The binder covers one face of a small domain, where several β-strands lie side by side and loops run along their edges. The target is the reductase C-terminal domain-containing protein from Mycobacteriales, and the binder is an antibody Fv, a paired heavy and light variable domain. All structures and all verdicts on binding here come from computation; none was measured in a laboratory. Residues are numbered sequentially along each chain, not by an antibody scheme.

Target sequence: MPWFWSNQGDLRIQIVGVSDGHDDLVVRRSEDRITVLYYRDGVLIAADTVDNPRDHNAAKRALANGQTIDREAAADIEVPLKSLVRPV

Starting design: VH: EVKLVESGGGLVQPGGSRKLSCAASGFTIDDYNMAWVRQAPGKGPEWVAFIFFGINRKYYADTVTGRFTISRENAKNTLYLEMSSLRSEDTAMYYCARGLQPFLFHGVLAYWGQGTSVTVSS VL: DVVMTQTPLSLPVSLGDQASISCRSSQSLLLSDGITNLHWYLQKPGQSPKLLIYKVSNRFSGVPDRFSGSGSGTDFTLKISRVEAEDLGVYFCSQSNFLPATFGGGTKLEIK

The predicted pose of the binder on its target:
Amino acid sequence: MPWFWSNQGDLRIQIVGVSDGHDDLVVRRSEDRITVLYYRDGVLIAADTVDNPRDHNAAKRALANGQTIDREAAADIEVPLKSLVRPV
Amino acid sequence: EVKLVESGGGLVQPGGSRKLSCAASGFTIDDYNMAWVRQAPGKGPEWVAFIFFGINRKYYADTVTGRFTISRENAKNTLYLEMSSLRSEDTAMYYCARGLQPFLFHGVLAYWGQGTSVTVSS
Amino acid sequence: DVVMTQTPLSLPVSLGDQASISCRSSQSLLLSDGITNLHWYLQKPGQSPKLLIYKVSNRFSGVPDRFSGSGSGTDFTLKISRVEAEDLGVYFCSQSNFLPATFGGGTKLEIK
């Protein structure tokens, strides 16, 4: 897992997968939280988060199981990523 | 063309304050991690502060925590460094720097401005 | 903090020589995925640092192929196959695996 994680203050940066080679991405942002999902040929290859462990865990689980997260629906930040996990 | 132009440096007495500006063009500042890096004469660069793309999360070197504040003003596409309680060891060239790609958290600083000098001296 | 140590501090060369600069980190920069965030910069007199190599061996846009980077773990090398006058200046290595990101003290490449 190409990951750098910091607990400096209450800041949580969590990374899963390798974003190198992506051809598309989705940014999910709200007040203090951000998620970036990286795709290659429509398949999730990486995710970066700041203070969003729910999104991080969903992406981590999808990648570990050889699955993806629906690219189009992921743009709606009101939809939990966990509900968007799909077979490749 | 990516361009970063720092300003606001100069001579300041110990305990004084300064606000540095970095005017950005050729890209949207909010899409990139942005940093301030300083370099004292004859020394290697020292990372000072950065602000995450898209949100108001910030990280500071221990040497400046509580004294320096990084911020951005998206309407002006400008990054700031507010410095207070300045000490002689803060004397350096201060560079504004941008991450390599938009929406990535990696710390490689691909584009640097020309810098603005801050000298803290009695 | 990860300490980055460069050798030599000064490297006198003749134009056309090969040059080799070493950088050592105080802890391993090898992540579990094999990615290493070790970068090289060149600072010419009166200028800001310019990115040359990122992630050990990737040349940044516009960087000539006479520059190459290698290494793993704690030991890294920048090589210049044939030094040109435009290559003169101070070279810095940097790591961004760990917060805070840190830089080496520099190696000055200069004419004999």

On the target, the strands present apolar residues such as I13, I15, L25, V27, I34, V36 and V50. Charged residues sit among them, including R29, E31, D32, D48 and D51. The N-terminal loop adds the aromatic residues W3, F4 and W5. The starting design was the first parent, and its modelled pose was too uncertain for contacts to be read.

## Variant 1: heavy 106 and light 35

This variant carried H to A at heavy position 106, in CDR-H3, and I to W at light position 35, in CDR-L1. Predicted binding was essentially unchanged, and the parent was retained. Neither the parent nor the variant had a reliable modelled pose, so no contact explains the result. The small alanine and the bulky tryptophan cannot be judged separately.

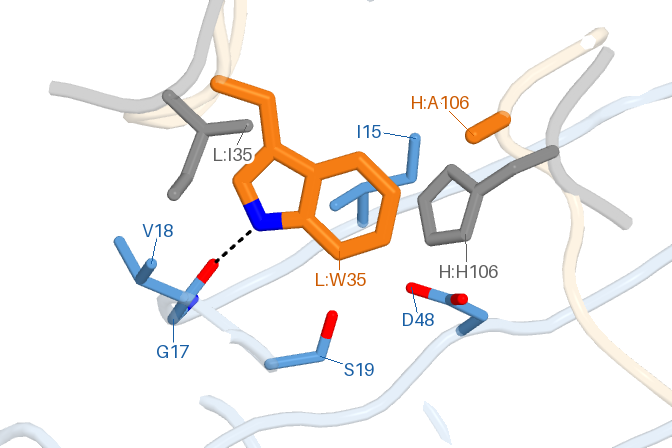
Heavy H106A and light I35W, with old side chains gray, new ones orange and target residues I15, G17, V18, S19 and D48 blue; the old binder is laid onto the new pose. Each close-up shows one of several predicted models, with close polar atoms joined by dashes; the text goes by what most predictions agree on, which may be fewer bonds.

## Variant 2: heavy 105 and 107

Two CDR-H3 substitutions came together, F to L at heavy position 105 and G to P at heavy position 107. Predicted binding was stronger, and the variant became the parent. A readable interface now appeared: L105 packed against target D48, T49 and V50, and P107 against target F4. Both new side chains are apolar, which probably suited V50 and F4, but their shares of the gain cannot be separated.

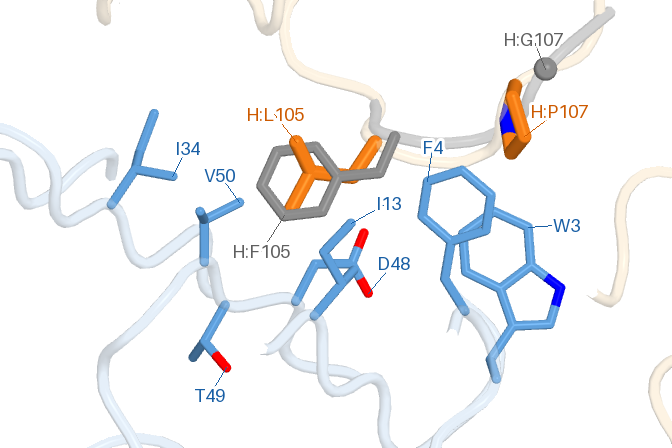
Heavy F105L and G107P near target residues W3, F4, I13, I34, D48, T49 and V50.

## Variant 3: heavy 106 and light 33

Here H became F at heavy position 106, and D became N at light position 33 in CDR-L1. The pair was expected to help, and it was carried forward as the new parent. H106 had packed on target W3 and I15; F106 kept the I15 contact. D33 had made only slight contact with I15 and G17, whereas N33 packed on I15. Light L99 lost its packing on F4. A plausible reason for the gain is that both new residues are uncharged beside apolar I15, though the pair was not split.

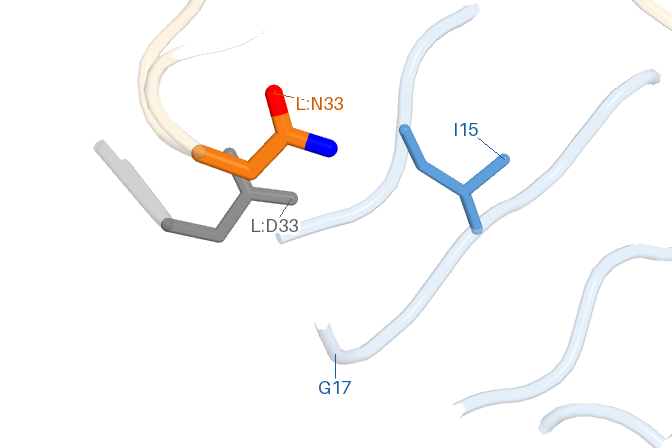
Light D33N beside target residues I15 and G17.

## Variant 4: heavy 54 and 57

In CDR-H2, G was replaced by D at heavy position 54 and R by Q at heavy position 57. Predicted binding was far weaker, so the parent stayed. In the parent, R57 formed salt bridges with target D10 and D51 and packed on L11, while G54 lay close to R29. The variant gave no dependable pose. Glutamine has no charge with which to answer D10 and D51, a likely part of the loss, although the effect of D54 was not isolated.

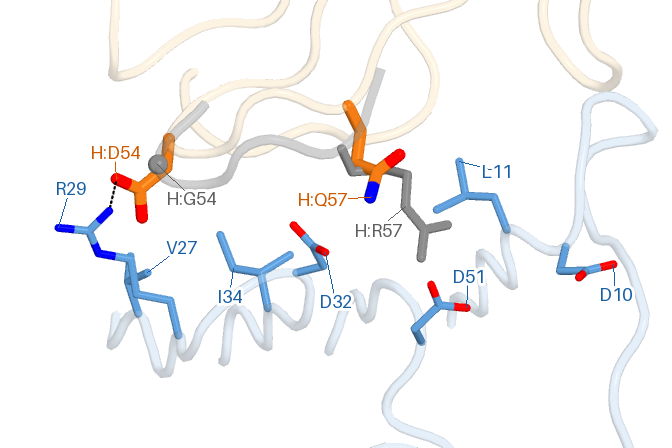
Heavy R57Q and G54D around target residues D10, L11, V27, R29, D32, I34 and D51.

## Variant 5: heavy 56 and 103

This variant combined N to L at heavy position 56, in CDR-H2, with F to D at heavy position 103, in CDR-H3. It was expected to hurt badly, and the parent was kept. F103 had packed on target L25 and V27; N56 had only grazed D32. No trustworthy contacts remained to compare. A charged aspartate would be a poor substitute for an aromatic ring against L25 and V27, but the change at 56 may also have contributed.

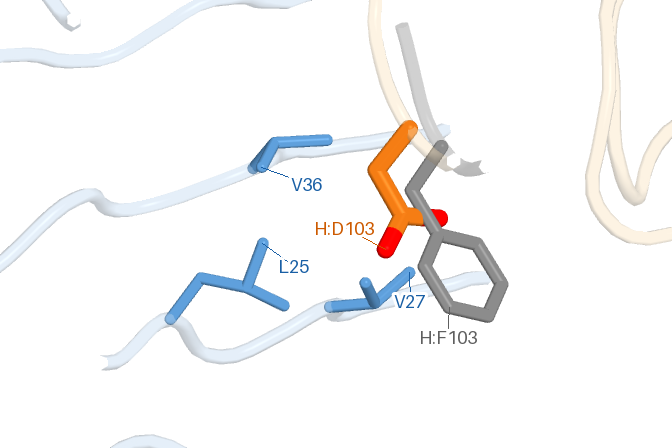
Heavy F103D facing target residues L25, V27 and V36.

## Variant 6: light 37

A single substitution, N to Q at light position 37, lengthened a side chain in CDR-L1. Predicted binding barely moved, and the parent remained in place. Neither residue made a lasting contact with the target. Both are neutral amides, so a small effect at a position away from the interface is unsurprising.

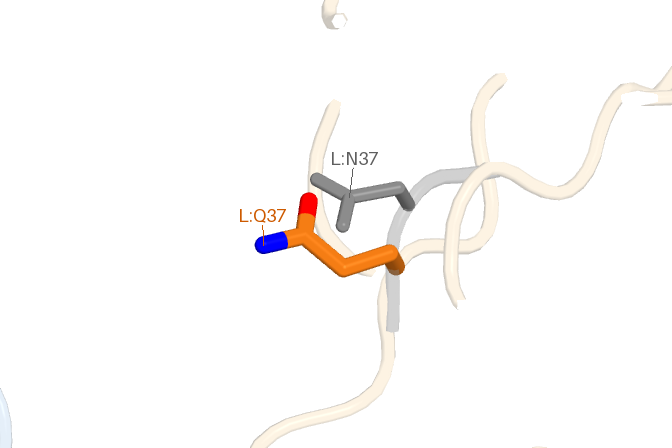
Light N37Q, with no target residue close enough to be drawn.

## Variant 7: light 35

I was changed to V at light position 35, in CDR-L1. The predicted result was level with the parent, which was not replaced. I35 had no stable target contact, while V35 packed on target V18. Elsewhere, heavy I55 gained packing on V50, and the side chain of light S32 gained a hydrogen bond to the backbone of M1. These additions did not translate into stronger predicted binding, and the contacts do not show why.

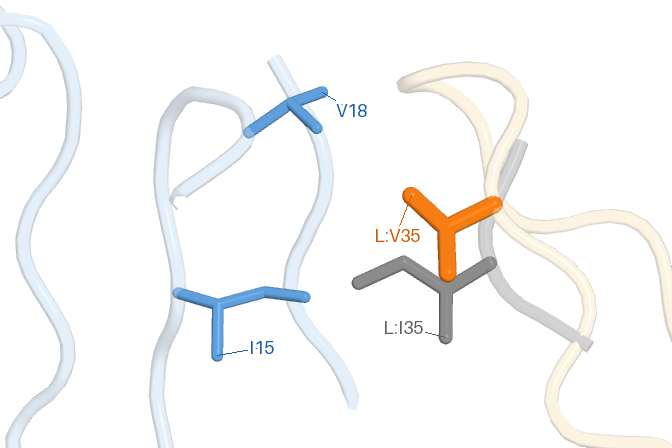
Light I35V near target residues I15 and V18.

## Variant 8: heavy 55, 56 and 105 with light 33

Four substitutions were combined: I to A at heavy position 55, N to H at heavy position 56, L to A at heavy position 105, and N to M at light position 33. Predicted binding was far weaker, and the parent was retained. I55 had packed on target E31, D32 and I34, L105 on D48, T49 and V50, and N33 on I15; N56 had only a marginal contact with D32. The variant's pose was unreliable. Two alanines offer much less apolar surface, which may account for part of the loss, but no single change can be blamed.

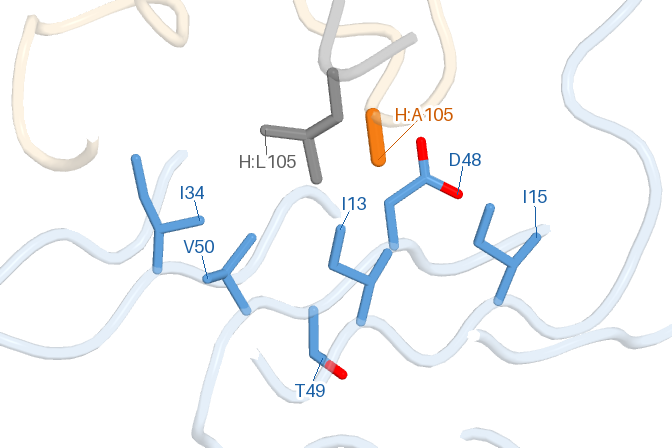
Heavy L105A among target residues I13, I15, I34, D48, T49 and V50.

## Variant 9: heavy 53

One CDR-H2 residue changed, F to P at heavy position 53. This substitution was expected to help greatly, and the variant became the parent. F53 had packed on target I34, which P53 only brushed. Around it, the backbone of G54 gained a hydrogen bond to R29, I55 gained packing on V50, and F103 gained packing on I34, while L105 lost V50. The gain therefore accompanied better contacts from neighbors rather than from residue 53 itself. The smaller side chain may have made room for them.

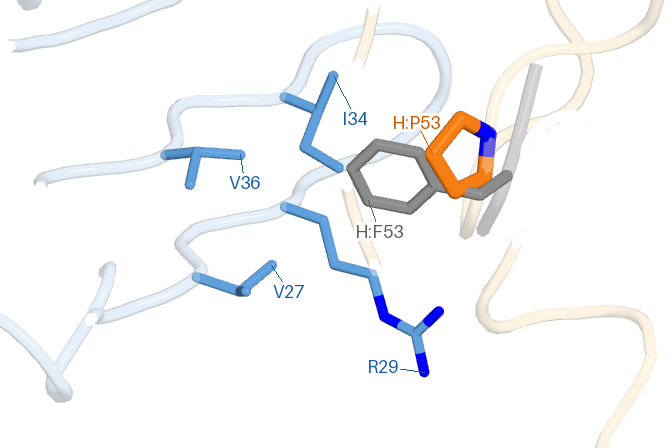
Heavy F53P near target residues V27, R29, I34 and V36.

## Variant 10: light 31, 35, 97 and 98

The light chain took four substitutions: L to F at position 31 and I to L at position 35, both in CDR-L1, then N to Q at position 97 and F to Y at position 98, both in CDR-L3. Predicted binding was about equal, and the parent stayed. I35 had packed on target V18, while L35 made only a faint contact with I15. N97's slight contact with F4 disappeared, and positions 31 and 98 had no steady contact before or after. These were minor changes at the edge of the interface, consistent with the flat result.

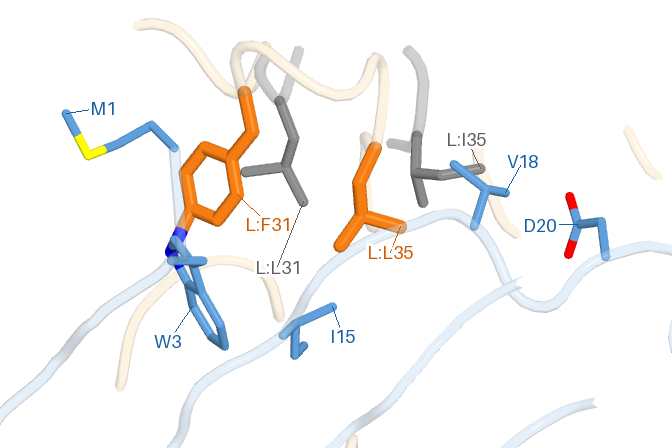
Light L31F and I35L near target residues M1, W3, I15, V18 and D20.

## Variant 11: light 32, 35, 37 and 97

Another light-chain set brought S to N at position 32, I to T at position 35, N to Q at position 37, and N to S at position 97. Predicted binding was stronger, and the variant became the parent. T35 kept the packing on target V18. The weak contacts of S32 with M1 and P2, and of N97 with F4, were lost; position 37 still had none. Meanwhile L31 and N33 both packed on I15, and heavy N56 gained a backbone-to-backbone hydrogen bond with E31. The gain may reflect these neighboring contacts, but the set does not reveal which substitution mattered.

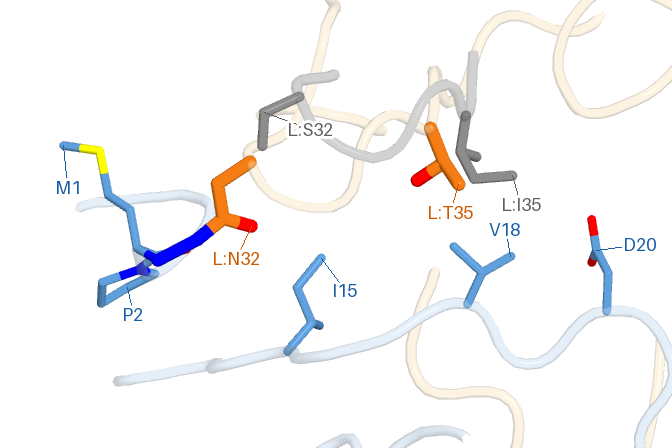
Light S32N and I35T near target residues M1, P2, I15, V18 and D20.

## Variant 12: heavy 52

F became L at heavy position 52, in CDR-H2. Predicted binding was weaker, and the parent was kept. F52 had packed on target L11, I13 and V50, but L52 held only V50. Heavy R57 gained contacts with D32 and Y59 packed on L11, yet I55 lost E31 and D32, and the N56 hydrogen bond with E31 disappeared. Leucine lacks the broad aromatic ring, which probably explains the reduced reach.

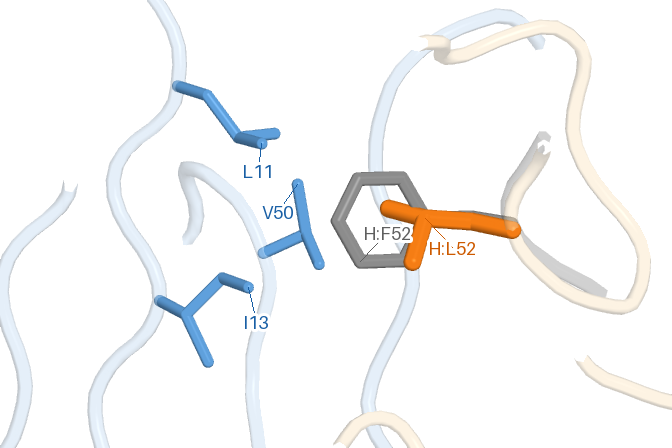
Heavy F52L against target residues L11, I13 and V50.

## Variant 13: heavy 52 and light 99

This variant paired F to Y at heavy position 52 with L to I at light position 99, in CDR-L3. It was expected to hurt severely, leaving the parent unchanged. Y52 preserved the packing on target L11, I13 and V50. L99 had packed on F4, but I99 merely approached L11 and I13, and the N56 hydrogen bond with E31 was lost. Tyrosine's polar hydroxyl may fit poorly in apolar surroundings, though the damage cannot be assigned to either position.

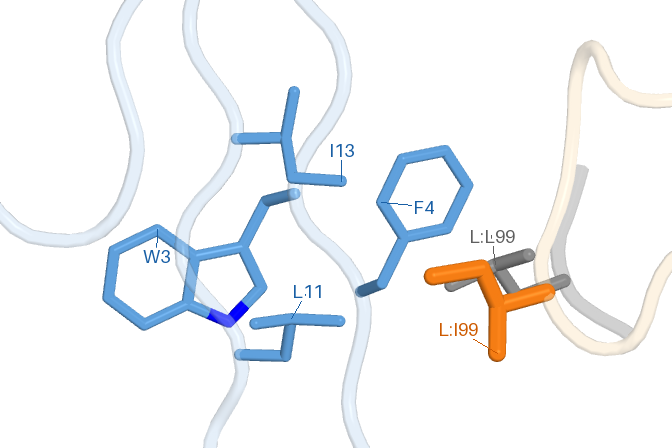
Light L99I near target residues W3, F4, L11 and I13.

## Variant 14: heavy 54, 101 and 106 with light 31

Four substitutions were made: G to K at heavy position 54, Q to I at heavy position 101, F to L at heavy position 106, and L to D at light position 31. Predicted binding was far weaker, and the parent remained. K54 packed on target R29 and I34, and L106 contacted W3, I13 and I15, where F106 had packed on I15 alone. Against these gains, light residue 31 lost I15, Q101 lost slight contacts with H22 and Y38, and heavy D30 lost its salt bridge with R29. Placing lysine beside R29 brought like charges together, one possible contributor among four.

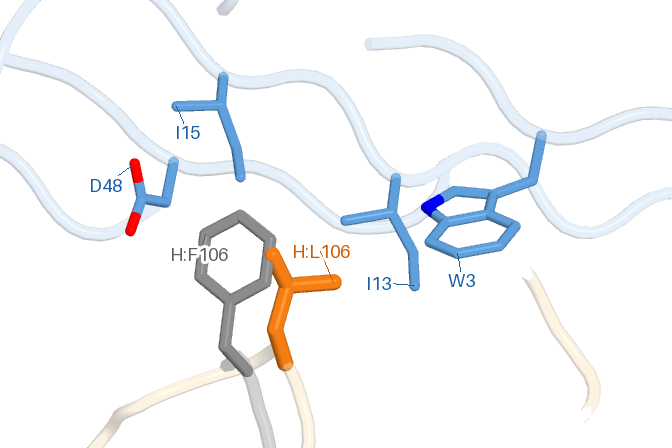
Heavy F106L near target residues W3, I13, I15 and D48.

## Variant 15: heavy 55

A single CDR-H2 substitution put K in place of I at heavy position 55. Predicted binding was far weaker, and the parent was retained. I55 had packed across target E31, D32, R33, I34 and V50; the variant had no dependable pose. Lysine could in principle attract E31 or D32, but its charge probably suits I34 and V50 poorly.

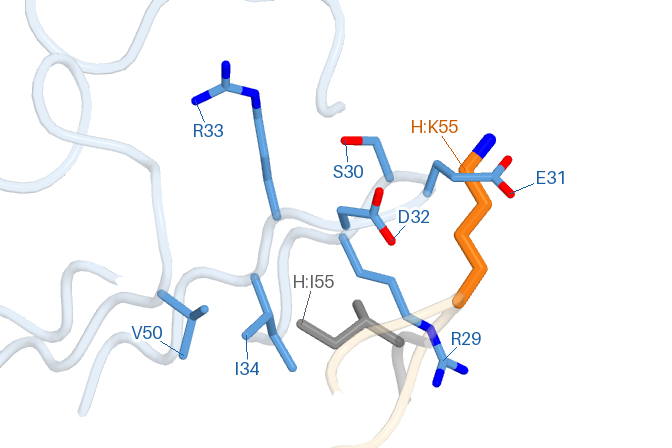
Heavy I55K, laid onto the earlier design's pose, near target residues R29, S30, E31, D32, R33, I34 and V50.

## Variant 16: heavy 103 and light 99

F was replaced by S at heavy position 103, and L by W at light position 99. The pair was expected to hurt greatly, so the parent stayed. F103 had packed on target V27, I34 and V36, and L99 on F4, but the variant's contacts could not be read with confidence. Serine is small and polar, a likely loss against three apolar residues; the tryptophan's effect remains unresolved.

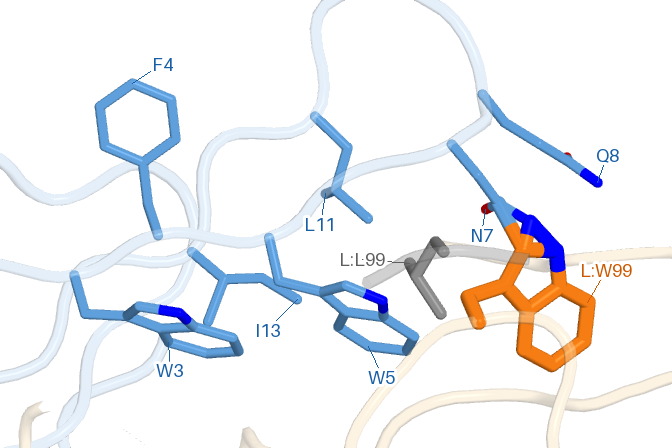
Light L99W near target residues W3, F4, W5, N7, Q8, L11 and I13.

## Variant 17: heavy 52 and 105

Two heavy-chain substitutions were combined, F to Y at position 52 and L to D at position 105. Predicted binding was far weaker, and the parent was kept. F52 had packed on target L11, I13 and V50, and L105 on I34, V36, D48 and T49. No reliable pose replaced them. Aspartate would bring negative charge near D48 and apolar neighbors, a probable penalty, although Y52 was present too.

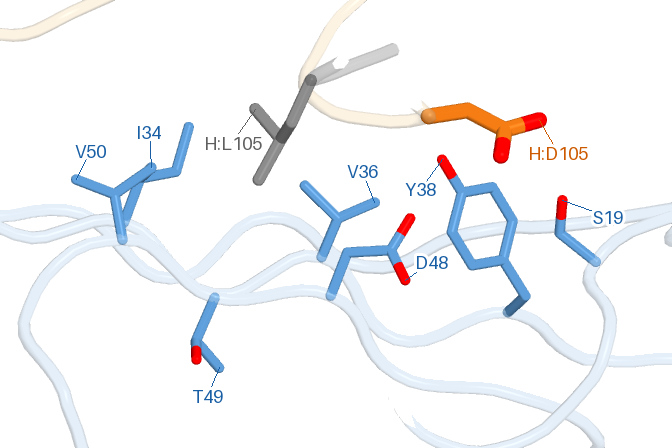
Heavy L105D, laid onto the earlier design's pose, near target residues S19, I34, V36, Y38, D48, T49 and V50.

## Variant 18: heavy 57, 101 and 102 with light 33

The substitutions were R to T at heavy position 57, Q to T at heavy position 101, P to M at heavy position 102, and N to V at light position 33. Predicted binding was far weaker, and the parent was not replaced. R57 had packed on target L11 and bridged to D51; T57 made only passing contacts. V33 packed on P2, W3, I15 and V16 but lost N33's side-chain hydrogen bond to the backbone of G17. Position 101 lost its slight contacts, and 102 changed little. Losing the arginine's charge opposite D51 probably mattered, but the four effects were not separated.

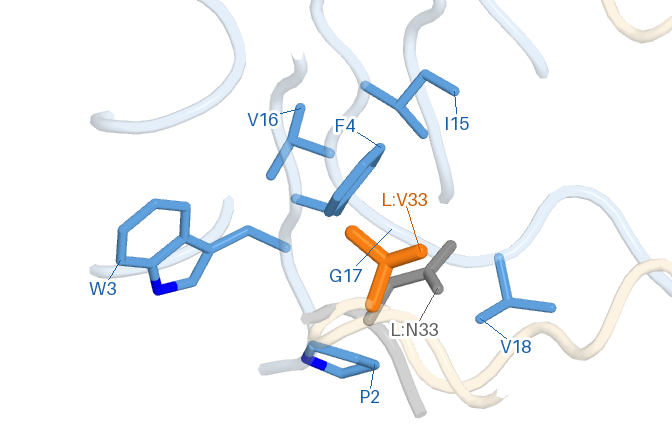
Light N33V near target residues P2, W3, F4, I15, V16, G17 and V18.

## The best design

The best design was variant 11, with predicted binding far stronger than that of the starting design and a confident modelled interface.

Final design: VH: EVKLVESGGGLVQPGGSRKLSCAASGFTIDDYNMAWVRQAPGKGPEWVAFIFPGINRKYYADTVTGRFTISRENAKNTLYLEMSSLRSEDTAMYYCARGLQPFLLFPVLAYWGQGTSVTVSS VL: DVVMTQTPLSLPVSLGDQASISCRSSQSLLLNNGTTQLHWYLQKPGQSPKLLIYKVSNRFSGVPDRFSGSGSGTDFTLKISRVEAEDLGVYFCSQSSFLPATFGGGTKLEIK

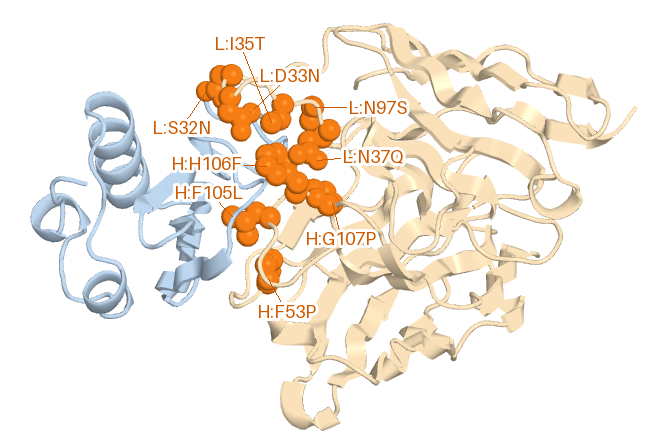
The whole final complex, with the target pale blue, the binder pale orange and the side chains that differ from the start shown as orange spheres.

## What this target wants from a binder

The predictions favor an apolar heavy-chain core. Phenylalanine at 52 was the best residue tried: leucine alone weakened predicted binding, and tyrosine appeared only in much weaker combinations. Isoleucine at 55 spanned E31 to I34 and V50, and lysine alone was strongly disfavored there. F103 and L105 covered the apolar strands around I34 and V36; polar or charged replacements, and alanine at 105, came only in losing sets. Proline at 53 had the clearest isolated benefit.

Around that core, the predictions favor matching charge: heavy R57 toward D51, heavy D30 toward R29, and light K55 toward D20. Both sets that removed R57 fared far worse, though neither isolated it. Glycine at heavy 54 also looked preferable to aspartate or lysine, with the same reservation.

The light chain wanted a neutral, polar N33 near I15 and G17, and L99 against F4, though the evidence for both came from combined changes. Position 35 was tolerant, and N to Q at 37 was neutral alone. One caution lies outside the binding predictions: N33, G34 and T35 form a potential N-glycosylation motif, which would merit checking before production in mammalian cells.